# Minibinder interface design against a SpoIIAA-like protein

The target is a SpoIIAA-like protein from Alphaproteobacteria.

Target sequence: MFEILAESTPDILAIRISGKLDKSDYDRLHPWLDQRLHEQPRPAMLIVMEDFRGWDSLGAVVEDIKLDMAHHDDLRRIAMVGDQAWQKWMAMIAVPFVSAEIRYFDANEIDLARIWLRGSGNGNG

Starting minibinder: EPLTKDDRRFYSKLLRQLVFLFPELFDEEDRDFIELAAEELATGKELSFETLRRIARVIFKIGEKRGGEDGEELKRIAEDLLRKVREAEQ

Folding the sequences together gives this model.
Amino acid sequence: MFEILAESTPDILAIRISGKLDKSDYDRLHPWLDQRLHEQPRPAMLIVMEDFRGWDSLGAVVEDIKLDMAHHDDLRRIAMVGDQAWQKWMAMIAVPFVSAEIRYFDANEIDLARIWLRGSGNGNG
Amino acid sequence: EPLTKDDRRFYSKLLRQLVFLFPELFDEEDRDFIELAAEELATGKELSFETLRRIARVIFKIGEKRGGEDGEELKRIAEDLLRKVREAEQ
Repeated sequence: MFEILAESTPDILAIRISGKLDKSDYDRLHPWLDQRLHEQPRPAMLIVMEDFRGWDSLGAVVEDIKLDMAHHDDLRRIAMVGDQAWQKWMAMIAVPFVSAEIRYFDANEIDLARIWLRGSGNGNG
Repeated sequence: EPLTKDDRRFYSKLLRQLVFLFPELFDEEDRDFIELAAEELATGKELSFETLRRIARVIFKIGEKRGGEDGEELKRIAEDLLRKVREAEQ
């Protein structure tokens, strides 16, 4: 399941993913992300993984890959907050496919993730 | 070249996700090969037609082992890759 978090702003987008993602989750996520990127270029993004168990089908995996390819250069920073060790490994797999800085944070480090996302305006190259 | 830049990104990420999500479906030789192939696709290294065909054969094999709608989708993906290789050889 995919949810937009109340803390989401035009400059720092925030979502939660939980359980297994399906194609209908991507049918909602794609137009939402497209609209946000149309309104403000290169935002940061917080992704909170809460009991995230992957994808319900290969079709959902393919939609995730397509979304990533469509927007691989559209975000400045991505913080992935996870509650399981395998999620860190998954985040590291994404690093070579996007231009954004990606960092993984454990669930108890979510405040550090928020701070890091706000600090991207310091002119880092 | 059989693969566009977008194709390389697609297959590279797909291969890594398959190994990560379905590790039990790979024998050791296929897993080692696929992990290396995914890295090479991501780095822009040229892959031979034989290597690309081997990637497709492994994807197809995983599709047979997985079964169901997922298995059929993996088989279609493998056949698509083989078609791209054949078209490039002509």

All structures and binding outcomes here are computed predictions, and none has been checked by experiment.

## The target-facing side of binder helix 1

Step 1 makes the mutation Q17E, and predicted affinity is about the same. Gln17, in binder helix 1, rests against the target's Val61. Glutamate keeps its shape but adds a negative charge beside a nonpolar side chain. The variant cannot be placed on the target with confidence, so its contacts offer no explanation for the even result. The starting design remains the parent sequence.

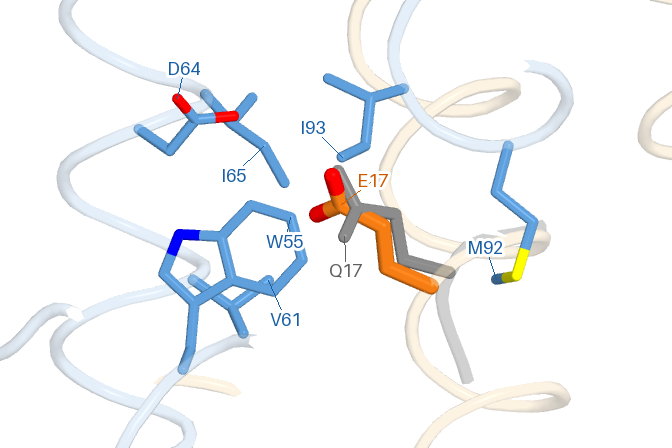
Q17E near target Val61, Asp64 and Ile65, with the old side chain in gray, the new one in orange and the target's residues in blue. In every panel, a dashed line is a polar contact in that particular model; the text counts only contacts that most of the models share.

Step 2, F10L, is predicted to impair binding. The binder's Phe10 lies across target Ile65 and Met69, and with leucine there the model finds no reliable binding arrangement. Leucine is also hydrophobic, so the likely loss is the reach and broad face of the ring, which can cover both residues at once. Phe10 stays.

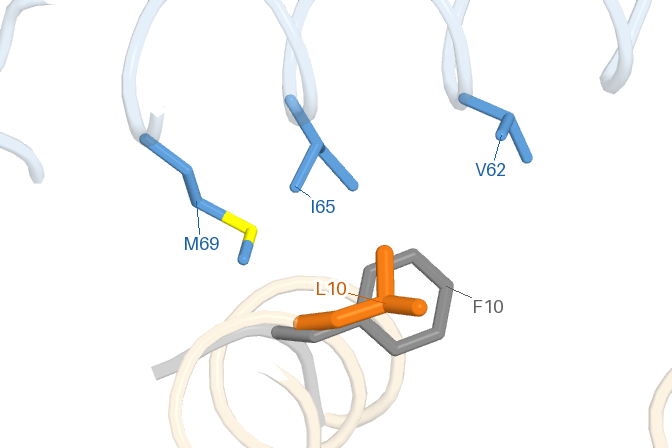
F10L beside target Val62, Ile65 and Met69.

With L14A in step 3, predicted affinity is lower. The binder's Leu14 sits one helical turn from Phe10 and also touches target Ile65. The alanine variant has no dependable placement, plausibly because a lone methyl group leaves a gap in the nonpolar surface around that isoleucine. The mutation is dropped.

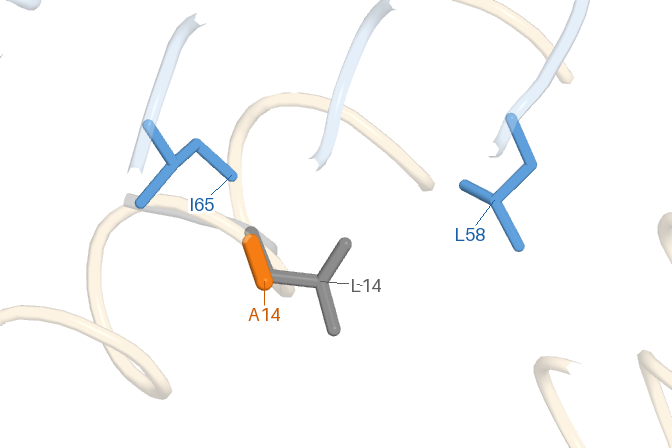
L14A with target Leu58 and Ile65.

Step 4 tests S12A, which leaves predicted binding essentially unchanged. Serine and alanine both meet target Phe97 from this helix 1 position, suggesting that the hydroxyl contributes little. Elsewhere, binder Arg9 picks up Phe97 and binder Gln17 picks up target Ile65, without a clear net benefit. The parent sequence keeps Ser12.

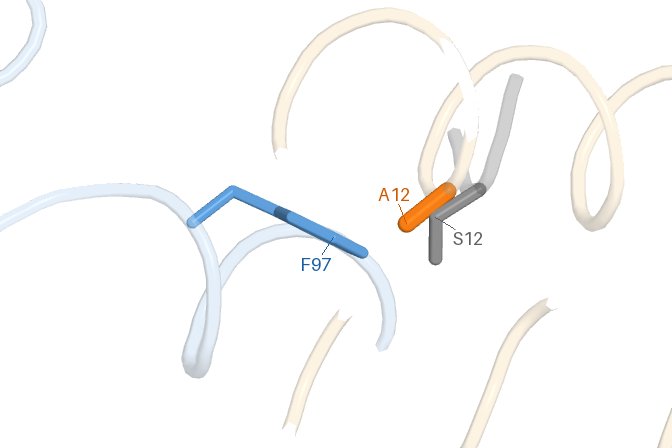
S12A next to target Phe97.

## Binder helix 4 and the target's aromatic patch

D70L, in step 5, gives a poorer predicted binder. Asp70, in binder helix 4, touches target Ser57 and Leu58 and forms a hydrogen bond to the Leu58 backbone, where a loop leads into a helix. Exposed backbone NH groups at the start of a helix are natural partners for a carboxylate. Leucine cannot make such a bond, which may be why the variant's position on the target is uncertain. Asp70 is retained.

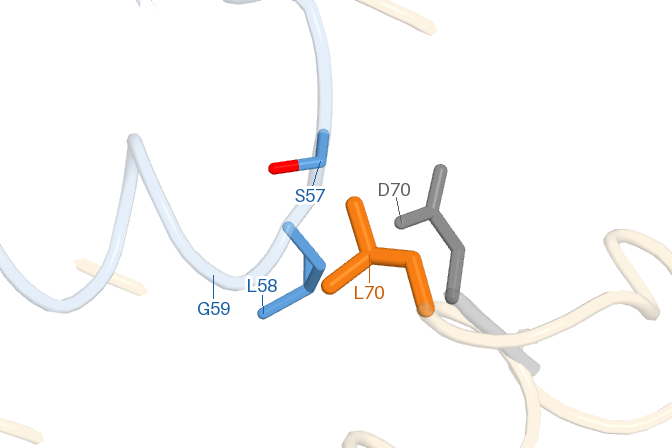
D70L near target Ser57, Leu58 and Gly59, with the variant laid onto the earlier design's pose.

Step 6 combines R16E and E73W, and the pair is predicted to weaken binding. In the parent sequence, Arg16 of helix 1 lies along target Ile93 and Phe97, while Glu73 of helix 4 touches target Leu58. No trustworthy complex emerges for the variant. Glutamate may cover the nonpolar patch less well than arginine's long chain, or tryptophan may crowd Leu58, but the two effects cannot be separated. Neither mutation is kept.

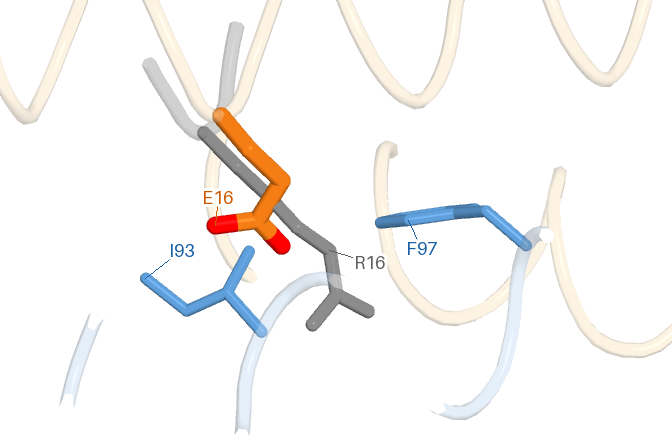
R16E beside target Ile93 and Phe97.

For R16W with A42F in step 7, predicted affinity stays roughly level. Trp16 keeps target Ile93 and trades Phe97 for Trp89. In binder helix 2, Ala42 touches target Phe97, whereas Phe42 meets Val95 and Pro96 instead. Binder Gln17 also gains a hydrogen bond to target Asp64, and binder Phe20 loses target Ile93. The larger rings appear to redistribute contact more than add to it, and the parent sequence stands.

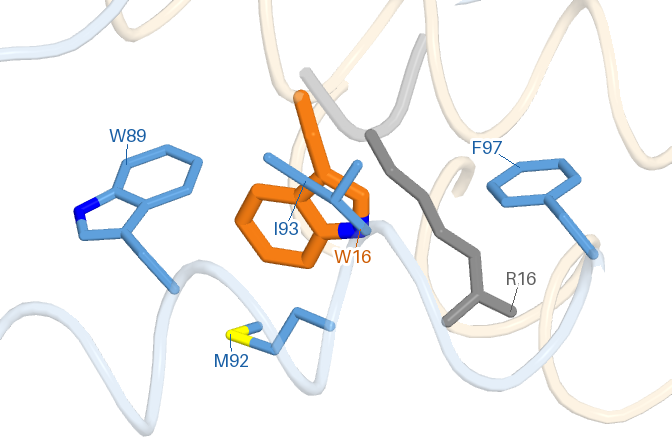
R16W among target Trp89, Met92, Ile93 and Phe97.

Step 8 pairs D70T with E73I and is predicted to impair binding. Both helix 4 positions originally contact target Leu58, and the variant has no well-defined docking. Threonine can form hydrogen bonds, but it lacks aspartate's charge and may not reach the target backbone. Both new residues also branch at the beta carbon, which helices tend to disfavor. Either mutation could be responsible, and both are discarded.

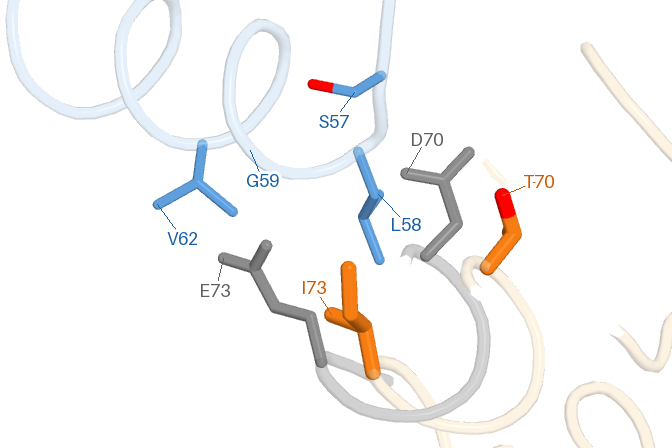
E73I and D70T with target Ser57, Leu58, Gly59 and Val62.

## Around target Ile65, Leu58 and Phe97

In step 9, L14V lowers predicted affinity. Valine preserves the nonpolar character of the binder residue facing target Ile65, yet the model cannot settle on a bound arrangement. Being shorter than leucine and branched nearer the backbone, it probably fills this space less well. Leu14 stays in place.

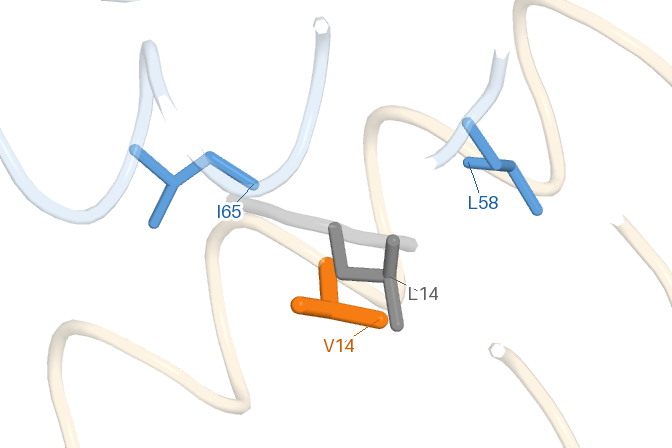
L14V near target Leu58 and Ile65.

Step 10 introduces L18R, a mutation predicted to weaken binding. The binder's Leu18 only grazes target Leu58, so lost direct contact hardly explains why the variant cannot be confidently docked. A long, charged side chain may be unwelcome in this nonpolar neighborhood, or it may disturb the binder's own packing. The parent sequence is unchanged.

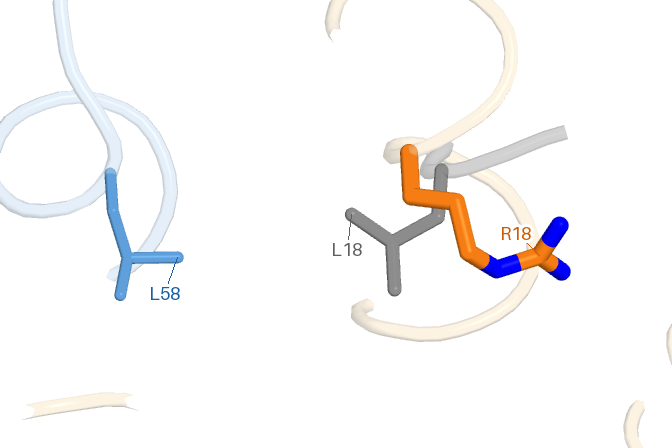
L18R beside target Leu58.

S12M, in step 11, makes no clear difference to predicted binding. Met12 touches target Phe97 as serine does, while binder Gln17 gains target Ile65 and binder Asp6 loses target Met69. With serine, alanine and methionine all faring alike, position 12 seems tolerant, with little to gain from extra nonpolar bulk. Serine remains.

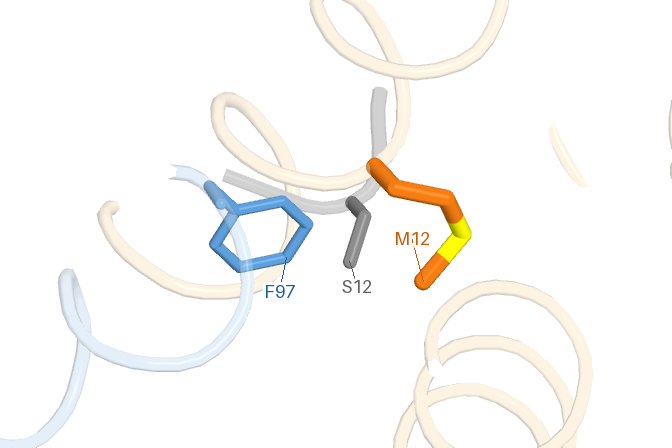
S12M alongside target Phe97.

The D70Y variant of step 12 is a poorer predicted binder. Tyrosine replaces the short carboxylate bonded to the backbone of target Leu58, and the resulting complex is too uncertain to read. Its hydroxyl sits at the far end of a ring, probably out of position to restore that bond. Together with D70L, this points to a need for a compact polar partner here, and Asp70 is kept.

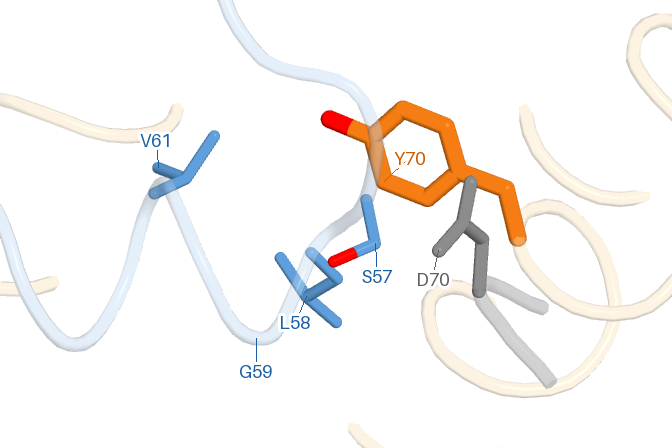
D70Y with target Ser57, Leu58, Gly59 and Val61.

Step 13, L14M, is predicted to impair binding. The variant yields no reliable picture of how Met14 would meet target Ile65. Methionine is close to leucine in size, so volume alone cannot account for the results at this position. Alanine is tiny, valine short, and methionine unbranched and flexible, which suggests that leucine's particular shape matters. The mutation is set aside.

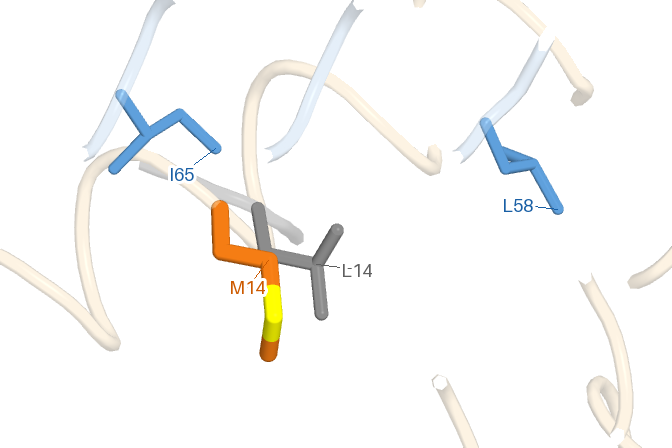
L14M near target Leu58 and Ile65.

## From target Met69 to Trp86, and binder helix 2

Step 14 makes R9M, and predicted affinity is higher. Arg9, in binder helix 1, touches and hydrogen bonds to His72 in a target loop. Methionine gives up the bond but stays against His72 and adds target Met69 and Phe97. Elsewhere, binder Lys13 lies closer against target Asp68, while binder Arg16 loses target Phe97 and binder Phe20 loses target Ile93.

A flexible nonpolar chain spanning these target residues seems to be worth more than an exposed hydrogen bond, which must compete with water. R9M enters the parent sequence.

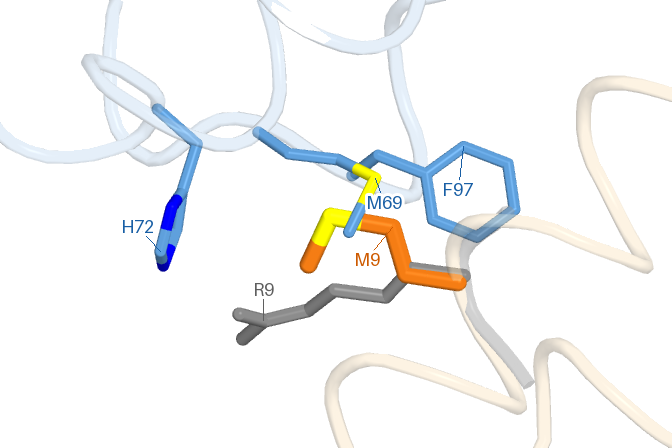
R9M among target Met69, His72 and Phe97.

Together, K13H and E73L in step 15 are predicted to improve binding. The binder's Lys13 touches target Ile65, Asp68 and Phe97 and forms a salt bridge with Asp68. Histidine keeps the same neighbors without the salt bridge. On helix 4, Leu73 meets target Leu58 as glutamate does, but now offers it a wholly nonpolar side chain. Binder Phe20 regains target Ile93, while binder Met9 loses target His72 and binder Ala42 loses target Phe97.

Both mutations remove a charge beside hydrophobic surface, a plausible source of the gain, although neither can be credited alone. Both are carried forward.

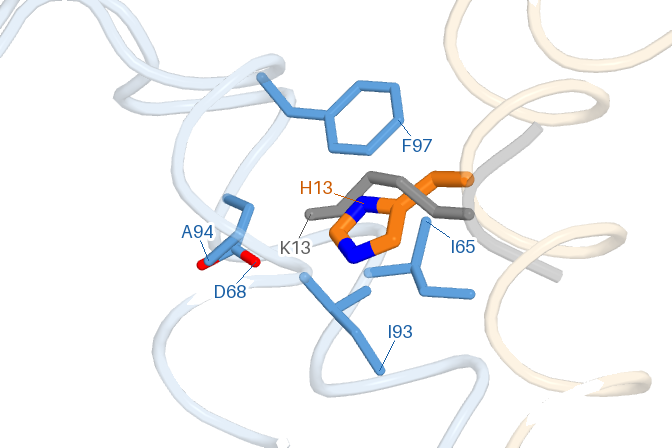
K13H with target Ile65, Asp68, Ile93, Ala94 and Phe97.

Step 16 joins L14F to F20V, and predicted affinity is lower. Phe14 keeps target Ile65 and also reaches Leu58. The binder's Phe20 nestles among target Trp86, Trp89, Met90 and Ile93, whereas Val20 only brushes Met90 and Ile93. Binder Ala42 recovers target Phe97. Removing the ring from the tryptophan patch looks like the main cost, but Phe14 could also contribute, given the results for other replacements of Leu14. The parent sequence from step 15 stands.

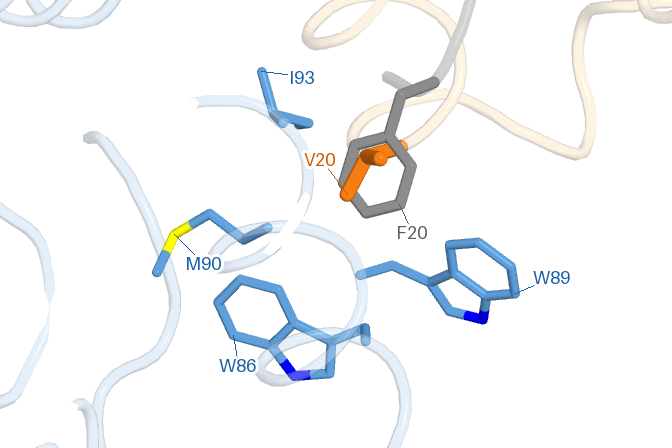
F20V beside target Trp86, Trp89, Met90 and Ile93.

H13L, in step 17, produces a better predicted binder. Leucine keeps histidine's contacts with target Ile65 and Phe97, leaves Asp68 and reaches Ile93. Binder Met9 returns to target His72, and binder Ala42 to target Phe97. Position 13 now touches only hydrophobic residues, which suggests that filling the space between them matters more than pairing with the nearby aspartate. Leu13 becomes part of the parent sequence.

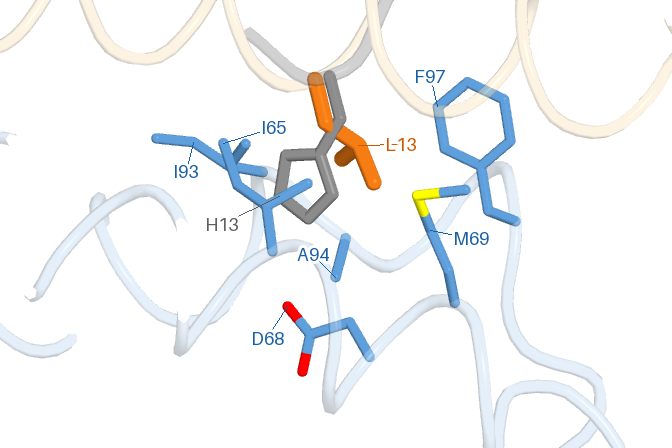
H13L among target Ile65, Asp68, Ile93 and Phe97.

Step 18 tests E39F, and predicted affinity is about the same. Neither glutamate nor phenylalanine at this helix 2 position makes lasting contact with the target. Binder Arg16 gains a contact with target Pro96, to no evident effect. The new ring apparently has no target surface to cover, and the mutation is not adopted.

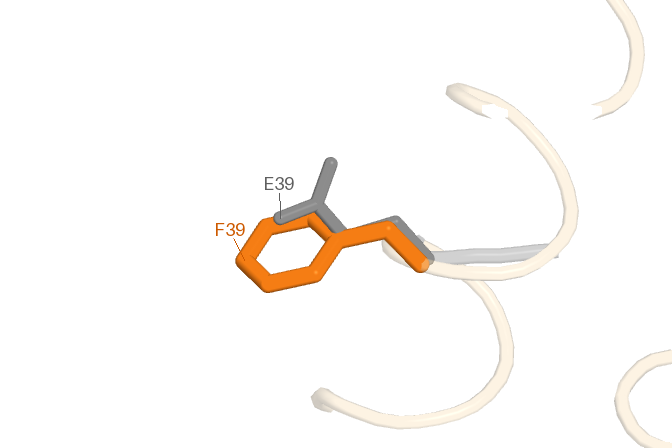
E39F, with no target residue close enough to be drawn.

## The whole interface

The best design is the one from step 17, which differs from the start by R9M, K13L and E73L. It is a far better predicted binder than the starting design, and its interface is modelled with confidence.

Final minibinder: EPLTKDDRMFYSLLLRQLVFLFPELFDEEDRDFIELAAEELATGKELSFETLRRIARVIFKIGEKRGGEDGELLKRIAEDLLRKVREAEQ

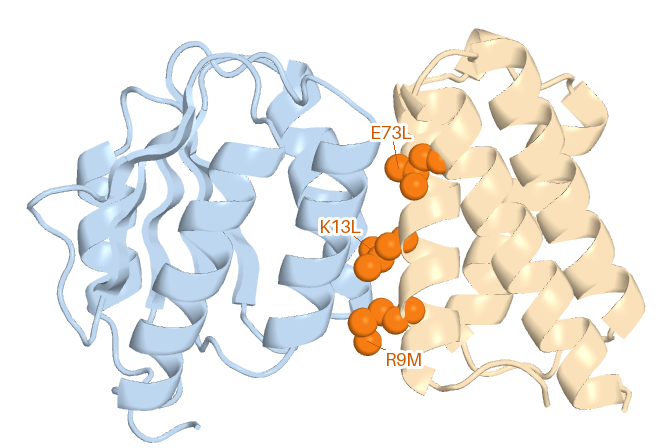
The final complex, with the target in pale blue, the binder in pale orange and the side chains that differ from the start as orange spheres.

The predictions favor a largely hydrophobic face on binder helix 1. Position 9 suits a flexible nonpolar chain such as methionine, spanning target Met69, His72 and Phe97. Position 13 suits leucine, set between target Ile65, Ile93 and Phe97. Around target Ile65, the binder does best with the ring of Phe10 and the specific shape of Leu14. Binder Phe20 covers the patch formed by target Trp86, Trp89, Met90 and Ile93 and is worth keeping, though its replacement is tested only in a pair.

On helix 4, the predictions favor a polar anchor with nonpolar neighbors: Asp70 bonds to the backbone of target Leu58, while Leu73 and Leu74 contact that same residue. The support for Leu73 also comes from a paired mutation.

The changes to avoid are leucine at binder position 10, alanine, valine or methionine at 14, arginine at 18, and a bulky, uncharged replacement for Asp70. Added bulk at positions 12 and 39, or at 16 and 42 together, brings no predicted gain. Hydrophobic side chains appear to help where they fit among the target's own nonpolar residues and leave the backbone hydrogen bond intact.